The target is an SGNH hydrolase-type esterase domain-containing protein from an unclassified member of the Gemmatimonadota, and the sequence used here may represent a single domain. Its binding site consists of a β-strand, the helices on either side and nearby loops.

Target sequence: MPDLQQRWITDTLDLKPDVMSILIGVNDFWHTLTHGYTGTVQDYEQQYTALLDDTRRALPRVQVIVLEPFVLRTGAVDARWFPEFDQRRAAAARVASHARATFVPLQSIFDQRIRTAPPAYWAADGVHPTPAGHAVIAEHWRRAAHL

Starting 94-residue minibinder: MPGFVGISDGDLRLMFASRDPRELLKRVIRRILRAMEEDPDFASEYELLVQRGEGDVEEVPADEIADELRELAEEIEAAEDSDAVRMIWLTRRR

A model of the two together, with the target as the first chain:
């Protein structure tokens, strides 16, 4: 929900972080597949761009890290997700580029990880990371943020 | 290791860090306490997770959230090393 997401972002900008990471766009798309259409790829890209513009206006020196939305083909994730989800990943990359934010390519990172353990080990329903999936995200986030 | 804050609410996952992690954590605590004053259902809608140092992540019982946050604020003010509060994570209950 854009209004809820905007409210949380606005409220957190007053915390004045030096580094802010965001991962967004998977659950809204999943909801569209199950309960009807809520927005286009263009809508997602425009809303995300505006969110980062607002962030930069409020915190001109903040390091922004865009964590790529990703899914793994297991559980709830099947052929219906594609190709539109790939288009939404590309949109997130364009948003990061326009904002000059660091982009963490989680989809390719997890595509490599599923060579060592099944998709469900990293995200049981294909969408929500397990503790092991969260550890991978945190590792790459800390690396990108130089923490 | 600098402390950080995570917020998960539906589709949104945020992580924050600061060169002054103690001040960031204190600001987050004040904001959560304010939210609890404004919304009496807050503790039934959100769970609070806390990690001290390299210890385990622990869920704070809903009826203890406000007292725990006040305690954490005091601990952060007094802390001198990396064993202070390392993470506060706020996430919507499923």
């Amino acid at each position: 929900m854009p209004d809820l997401q905007q409210r949380w972002i606005t409220d957190t900008l007053d915390l004045k972080p030096d580094v802010m990471s965001i991962l967004i766009g998977v659950n809204d798309f999943w909801h569209t597949l199950t309960h009807g259409y809520t927005g286009t790829v263009q809508d997602y890209e425009q809303q995300y761009t505006a969110l980062l513009d607002d962030t930069r206006r409020a915190l001109p020196r903040v390091q922004v890290i865009v964590l790529e939305p990703f899914v793994l083909r297991t559980g709830a994730v099947d052929a219906r997700w594609f190709p539109e989800f790939d288009q939404r990943r590309a949109a997130a990359a364009r948003v990061a580029s326009h904002a000059r934010a660091t982009f963490v390519p989680l989809q390719s990172i997890f595509d490599q990880r599923i060579r060592t353990a099944p998709p469900a080990y990293w995200a049981a329903d294909g969408v929500h990371p397990t503790p092991a999936g969260h550890a991978v995200i945190a590792e790459h986030w800390r690396r990108a943020a130089h923490l | 290791m600098p402390g950080f804050v995570g917020i998960s609410d539906g589709d949104l996952r945020l992580m924050f860090a600061s060169r002054d992690p103690r001040e960031l954590l204190k600001r987050v605590i004040r904001r959560i306490l304010r939210a609890m004053e404004e919304d009496p259902d807050f503790a039934s809608e959100y769970e609070l997770l806390v990690q001290r140092g390299e210890g385990d992540v622990e869920e704070v019982p809903a009826d203890e959230i406000a007292d725990e946050l006040r305690e954490l604020a005091e601990e952060i003010e007094a802390a001198e090393d990396s064993d202070a509060v390392r993470m506060i994570w706020l996430t919507r209950r499923r």

All structures and binding outcomes described here are computed, and none has been measured.

In the starting design, the binder's second strand pairs through backbone hydrogen bonds with the target strand running from Asp18 to Ile24. Binder Leu12, Leu14 and Phe16 face the target helix carrying Trp8, Ile9 and Thr12, while binder Met15 and Ala17 face target Trp141. Each mutant is compared with the parent, meaning the best design up to that point.

Introducing Pro2 to Phe into the binder leaves its predicted affinity about the same. The proline, in the N-terminal loop, has no stable contact with the target, whereas the phenylalanine reaches target Leu147. Contacts elsewhere are both gained and lost, and the added hydrophobic contact appears to bring no net benefit. The starting design remains the parent.

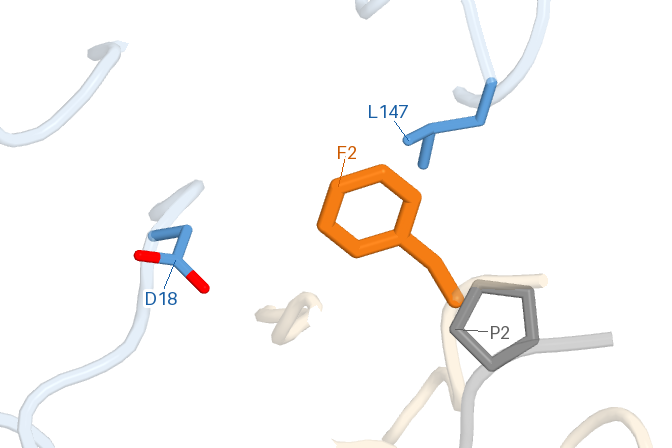
Binder Pro2 to Phe, with the old side chain in gray, the new one in orange, and target Asp18 and Leu147 in blue. In every panel, a dashed line is a polar contact in that particular model; the text follows the consensus of the predictions, so the two can differ.

The next mutation evaluated is Asp11 to Asn, and the resulting binder is predicted to be about as tight as the parent. The loop aspartate hydrogen bonds to the backbone of target Gly25, Val26 and Asn27, but lies near the negative charge of target Asp28. Asparagine keeps those bonds, removes the like-charge pairing and adds bonds to target Gln5 and Asp28. The contacts do not explain why this yields no gain, and the aspartate stays.

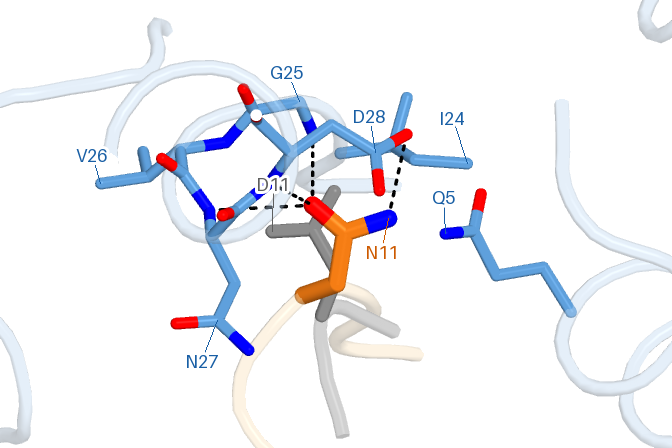
Binder Asp11 to Asn, with target Gln5 and Ile24 through Asp28.

As far as predicted binding goes, Leu14 to Ser with Leu24 to Ile is neutral. On the second strand, serine gives up the leucine's contacts with target Ile9 and Ile22 and touches target Trp8 instead. In the first helix, isoleucine settles against target Leu15 and Pro17, where leucine only grazed the former. One change may offset the other, but neither is tested alone or kept.

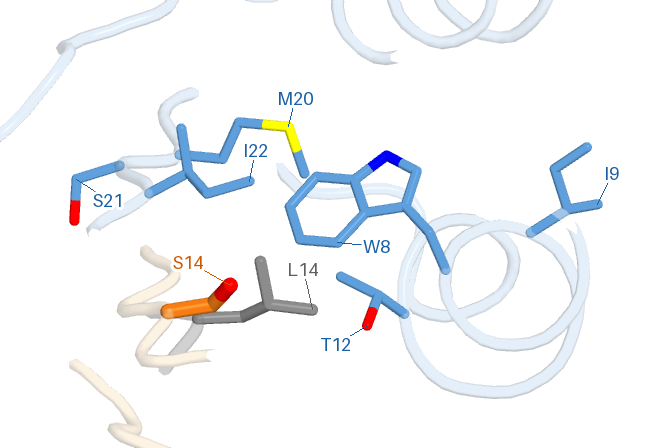
Binder Leu14 to Ser, with target Trp8, Ile9, Thr12 and Ile22.

With Phe16 to Met, the binder is expected to bind the target more avidly. Both side chains at this second-strand position touch target Thr12 and Pro17, and methionine reaches target Leu15 in place of Met20. Nearby, binder Leu14 gains target Trp8 and binder Met15 gains target Ile137, although binder Leu12 loses target Ile24. A flexible hydrophobic chain plausibly fits the end of the target helix better than a rigid ring. This mutant becomes the parent.

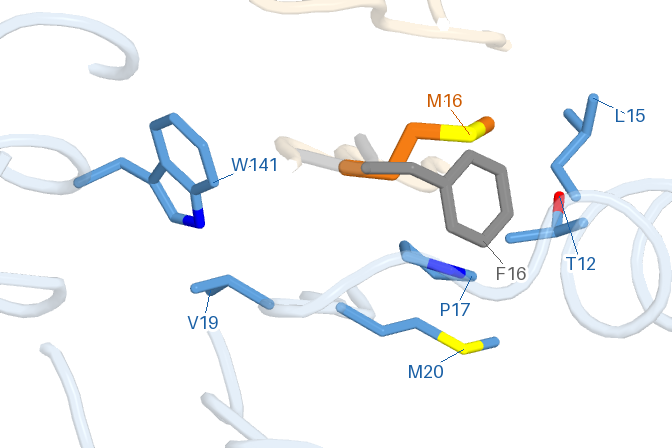
Binder Phe16 to Met, with target Thr12, Leu15, Pro17 and Met20.

Leu12 to Thr gives what is predicted to be a worse binder. The leucine, at the start of the second strand, rests against target Gln5 and Ile9, while threonine only brushes target Leu23 and Ile24. The shorter, more polar side chain seems unable to span the gap to the target helix, and leucine is retained.

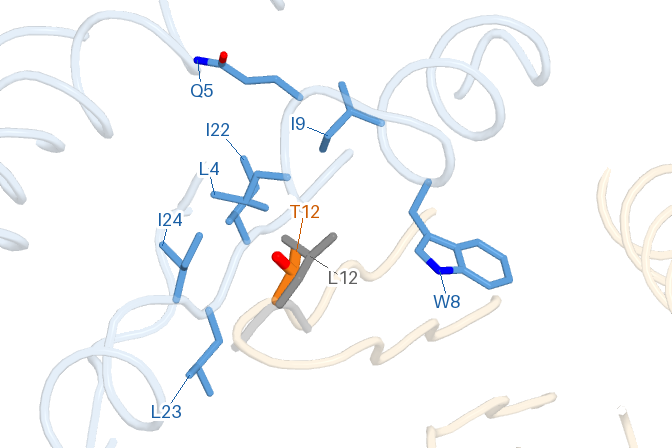
Binder Leu12 to Thr, with target Gln5, Ile9, Leu23 and Ile24.

Under Ala17 to Gln and Arg94 to Leu, modelled binding is essentially unaffected. At the end of the second strand, glutamine preserves the backbone bonds to target Asp18 and Val19 and the contact with Trp141, and extends to target Leu147. At the C-terminus, leucine still touches target His128 but cannot make the arginine's hydrogen bond to it. These changes may cancel or may each matter little, and the parent is unchanged.

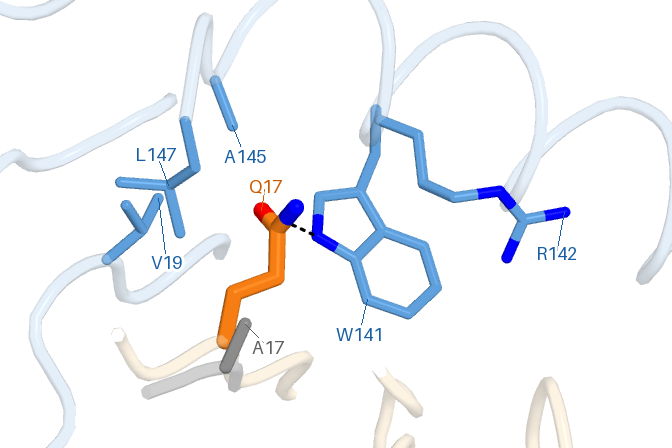
Binder Ala17 to Gln, with target Val19, Trp141 and Leu147.

Introducing Arg13 to Gly and Met16 to Asn into the second strand lowers predicted affinity. Glycine keeps the backbone pairing with target Leu23 but loses the arginine's packing against target Leu23 and Pro129. Asparagine retains target Pro17 while losing Thr12 and Leu15. Glycine may loosen the strand, and a polar amide may suit the methionine's niche poorly, but their effects cannot be separated. Both mutations are dropped.

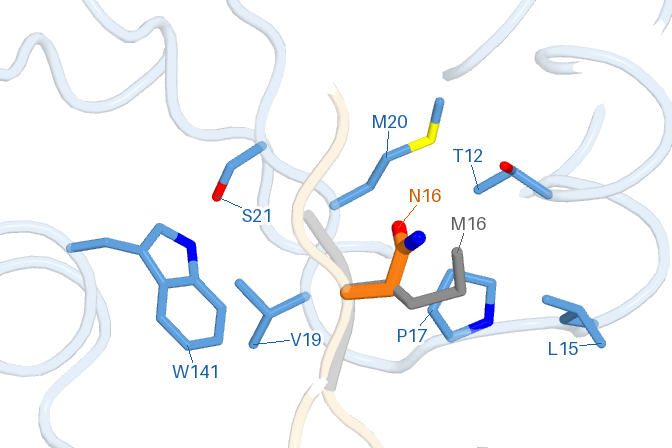
Binder Met16 to Asn, with target Thr12, Leu15 and Pro17.

Arg13 to Ser is evaluated next, and the resulting binder is predicted to be far tighter than the parent. Serine holds the backbone bond to target Leu23 while giving up the side-chain contacts with target Leu23 and Pro129. Elsewhere, binder Leu12 regains target Ile24, binder Arg86 meets target Arg142, and binder Arg31 trades its salt bridge with target Asp11 for contact with target Leu15.

The contacts alone do not account for so large a gain. Removing a bulky, charged side chain may let the strand sit more comfortably. Glycine also removes that bulk, but it is a poorer strand former and was accompanied by a second mutation. Ser13 is carried forward.

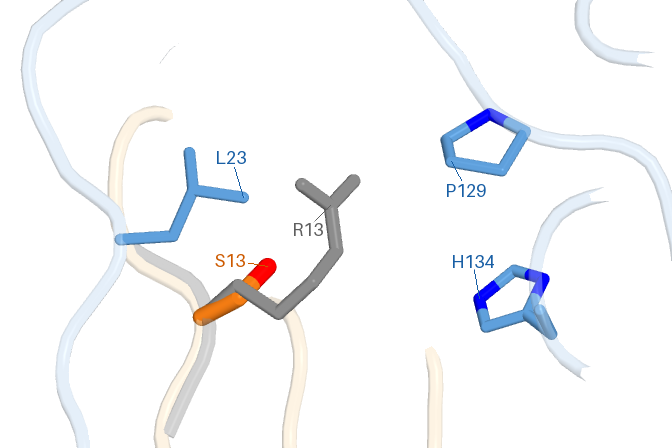
Binder Arg13 to Ser, with target Leu23, Pro129 and His134.

In terms of computed binding, Arg27 to Lys is neutral. Lysine in this first-helix position still lies against target Leu15 but lacks the arginine's hydrogen bond to its backbone, and binder Val28 loses touch with the same residue. That hydrogen bond therefore appears dispensable. The parent keeps its arginine.

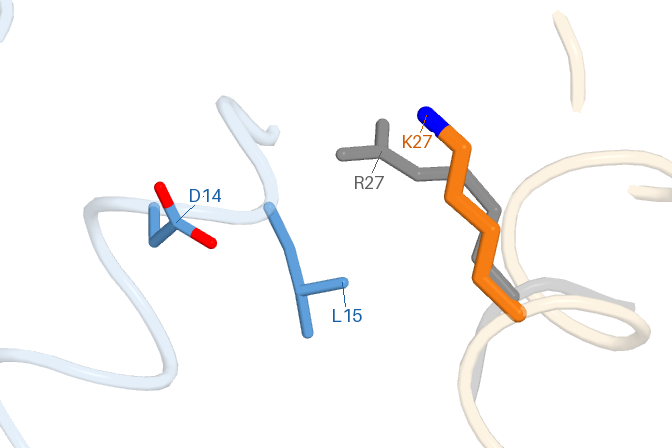
Binder Arg27 to Lys, with target Asp14 and Leu15.

With Leu90 to Lys, the binder is expected to bind far less avidly. This fourth-strand leucine has only a marginal contact with target Trp8 in the parent, whereas lysine hydrogen bonds to target His134 and the backbone of target Pro129. Binder Leu49 and Ile88 also gain contacts, but binder Gln51 and Arg86 lose hydrogen bonds to target Arg142, and binder Val57 loses target Ala135. Accommodating the charge may shift the binder against this target helix at a cost the new bonds do not repay. Leucine stays.

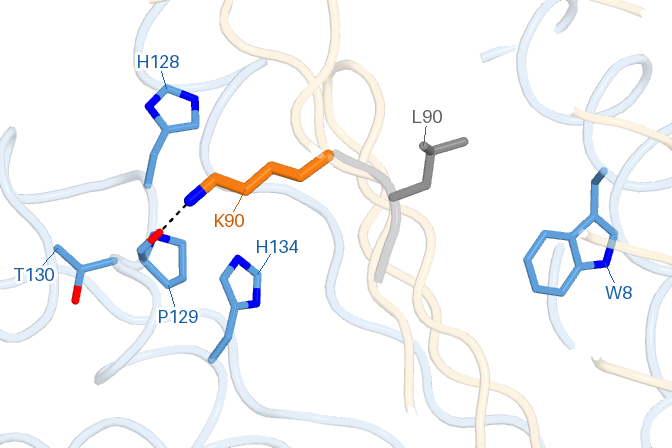
Binder Leu90 to Lys, with target Trp8, Pro129 and His134.

For Trp89 to Tyr, the prediction is a worse binder. The tryptophan, also on the fourth strand, contacts target His134 and Ile137, while tyrosine reaches only His134. Reduced hydrophobic coverage of the helix may contribute, although this need not make the Ile137 contact essential. The mutation is not adopted.

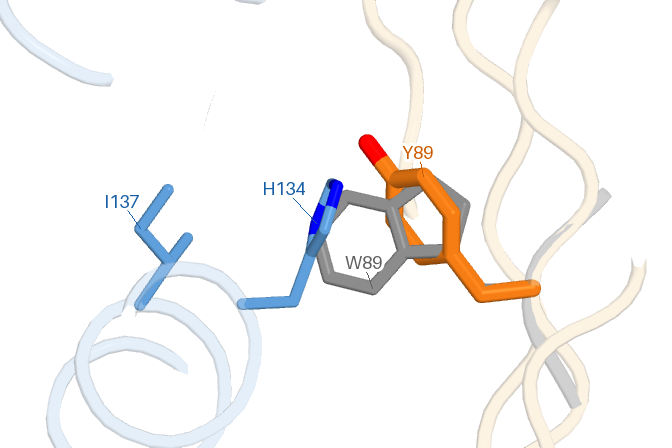
Binder Trp89 to Tyr, with target His134 and Ile137.

Under Phe4 to Glu, predicted binding is about unchanged. The first-strand phenylalanine lies across target Ala138, Trp141 and Arg142. Glutamate keeps the Trp141 contact and forms a salt bridge with Arg142, while several contacts rearrange elsewhere, including those of binder Leu14. The charge pair may compensate for lost packing, and the parent stands.

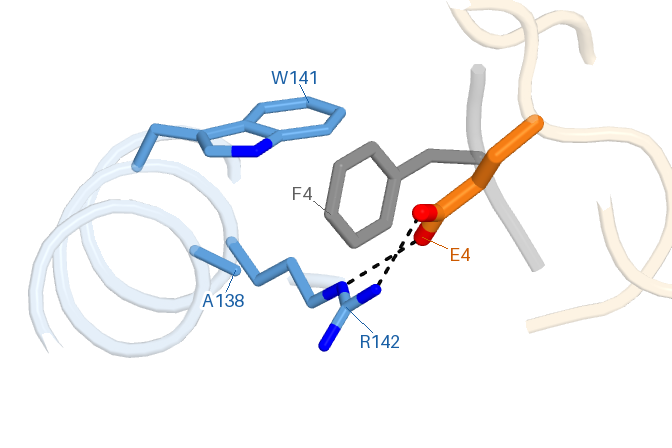
Binder Phe4 to Glu, with target Ala138, Trp141 and Arg142.

Introducing Phe4 to Ile together with Arg94 to His raises predicted affinity. Isoleucine contacts target Trp141 and Arg142, and binder Met15 picks up the contact with target Ala138 that the phenylalanine had made. Histidine stays against target His128 without the arginine's salt bridge to target Asp125. A β-branched residue may suit the first strand, but neither mutation is isolated, so the gain belongs to the pair. Both enter the parent.

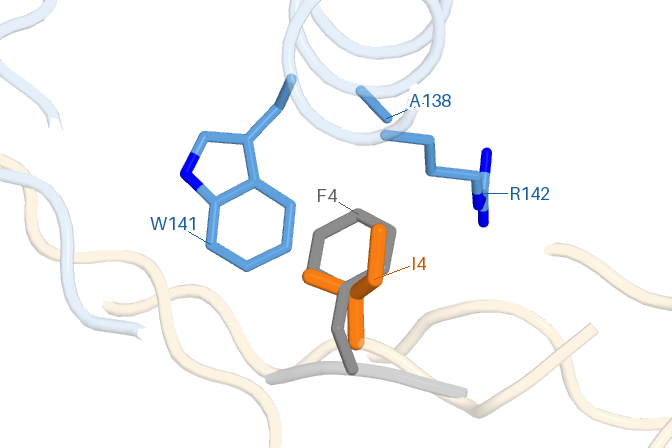
Binder Phe4 to Ile, with target Ala138, Trp141 and Arg142.

When Arg19 to Lys and Trp89 to His are evaluated together, the resulting binder is modelled as tighter than the parent. In the loop after the second strand, lysine keeps the backbone hydrogen bond and packing with target Asp18 but not the salt bridge. Histidine touches target His134 and loses Ile137, which binder Met15 now contacts.

The direct contacts do not explain the gain, since tyrosine at position 89 loses the same contact and fares worse. Compensation by binder Met15 is one possibility, and an effect of the lysine is another. Both mutations are carried forward.

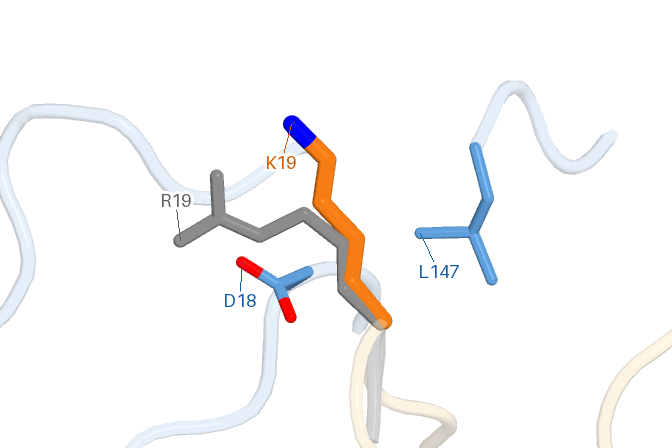
Binder Arg19 to Lys, with target Asp18 and Leu147.

As far as modelled binding goes, Leu14 to Ile is neutral. Isoleucine keeps target Trp8 and Ile9 and exchanges Ile22 for Thr12, while binder Met16 gains target Met20. This part of the strand interface seems to accept either branching pattern, and leucine remains.

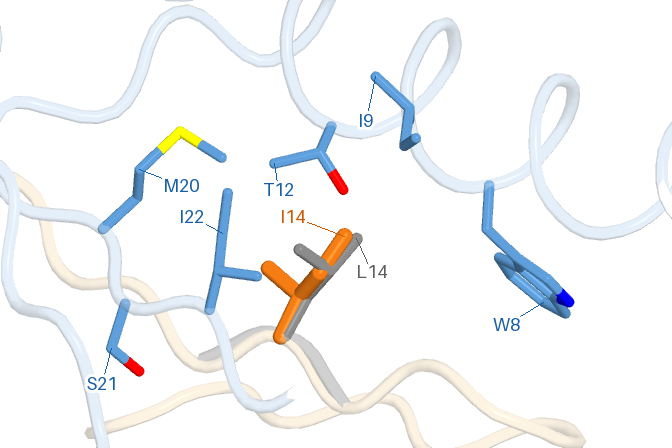
Binder Leu14 to Ile, with target Trp8, Ile9, Thr12 and Ile22.

With Pro2 to Gly and Ile7 to Phe, the binder is expected to bind much as before. Glycine loses the contact that proline makes with target Leu147 in this parent and only skims target Arg142. On the first strand, phenylalanine meets target Trp8 as isoleucine did, but binder Asp9 and Tyr46 no longer pack against it. The larger ring may simply displace its neighbours, and neither mutation is kept.

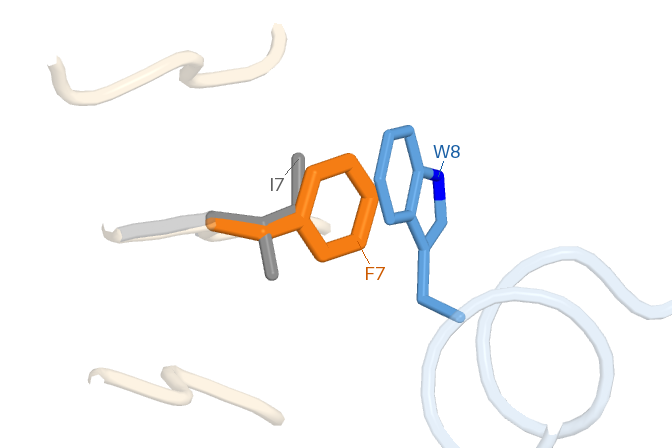
Binder Ile7 to Phe, with target Trp8.

The best design overall combines Phe4 to Ile, Arg13 to Ser, Phe16 to Met, Arg19 to Lys, Trp89 to His and Arg94 to His. It is predicted to bind far better than the starting design, and its interface is modelled with confidence.

Final sequence: MPGIVGISDGDLSLMMASKDPRELLKRVIRRILRAMEEDPDFASEYELLVQRGEGDVEEVPADEIADELRELAEEIEAAEDSDAVRMIHLTRRH

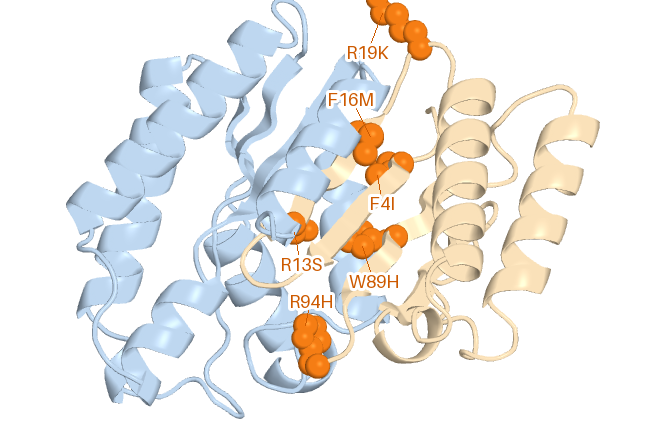
The final complex, with the target in pale blue, the binder in pale orange and the side chains that differ from the start as orange spheres.

The predictions favor a binder whose positions 13, 15 and 17 pair through the backbone with the target strand, supported by a loop at positions 10 and 11 that hydrogen bonds around target Gly25 to Asp28. On one face of the binder strand, they favor leucine over threonine at 12 and methionine over phenylalanine at 16, against the target's N-terminal helix. On the other face, they strongly favor serine over arginine at 13, with binder Met15 covering target Ile137, Ala138 and Trp141. Binder Ile4 with His94, and Lys19 with His89, are supported only as pairs. Binder positions 2, 7, 11, 14, 17, 24 and 27 tolerate the substitutions tried, several of them only in combination.

The predictions disfavor lysine in place of binder Leu90 especially strongly, and also threonine at 12, tyrosine in place of tryptophan at 89, and glycine at 13 combined with asparagine at 16. Overall, they favor intact strand pairing with well-fitted side chains around it, while extra hydrogen bonds or salt bridges do not by themselves signal tighter predicted binding.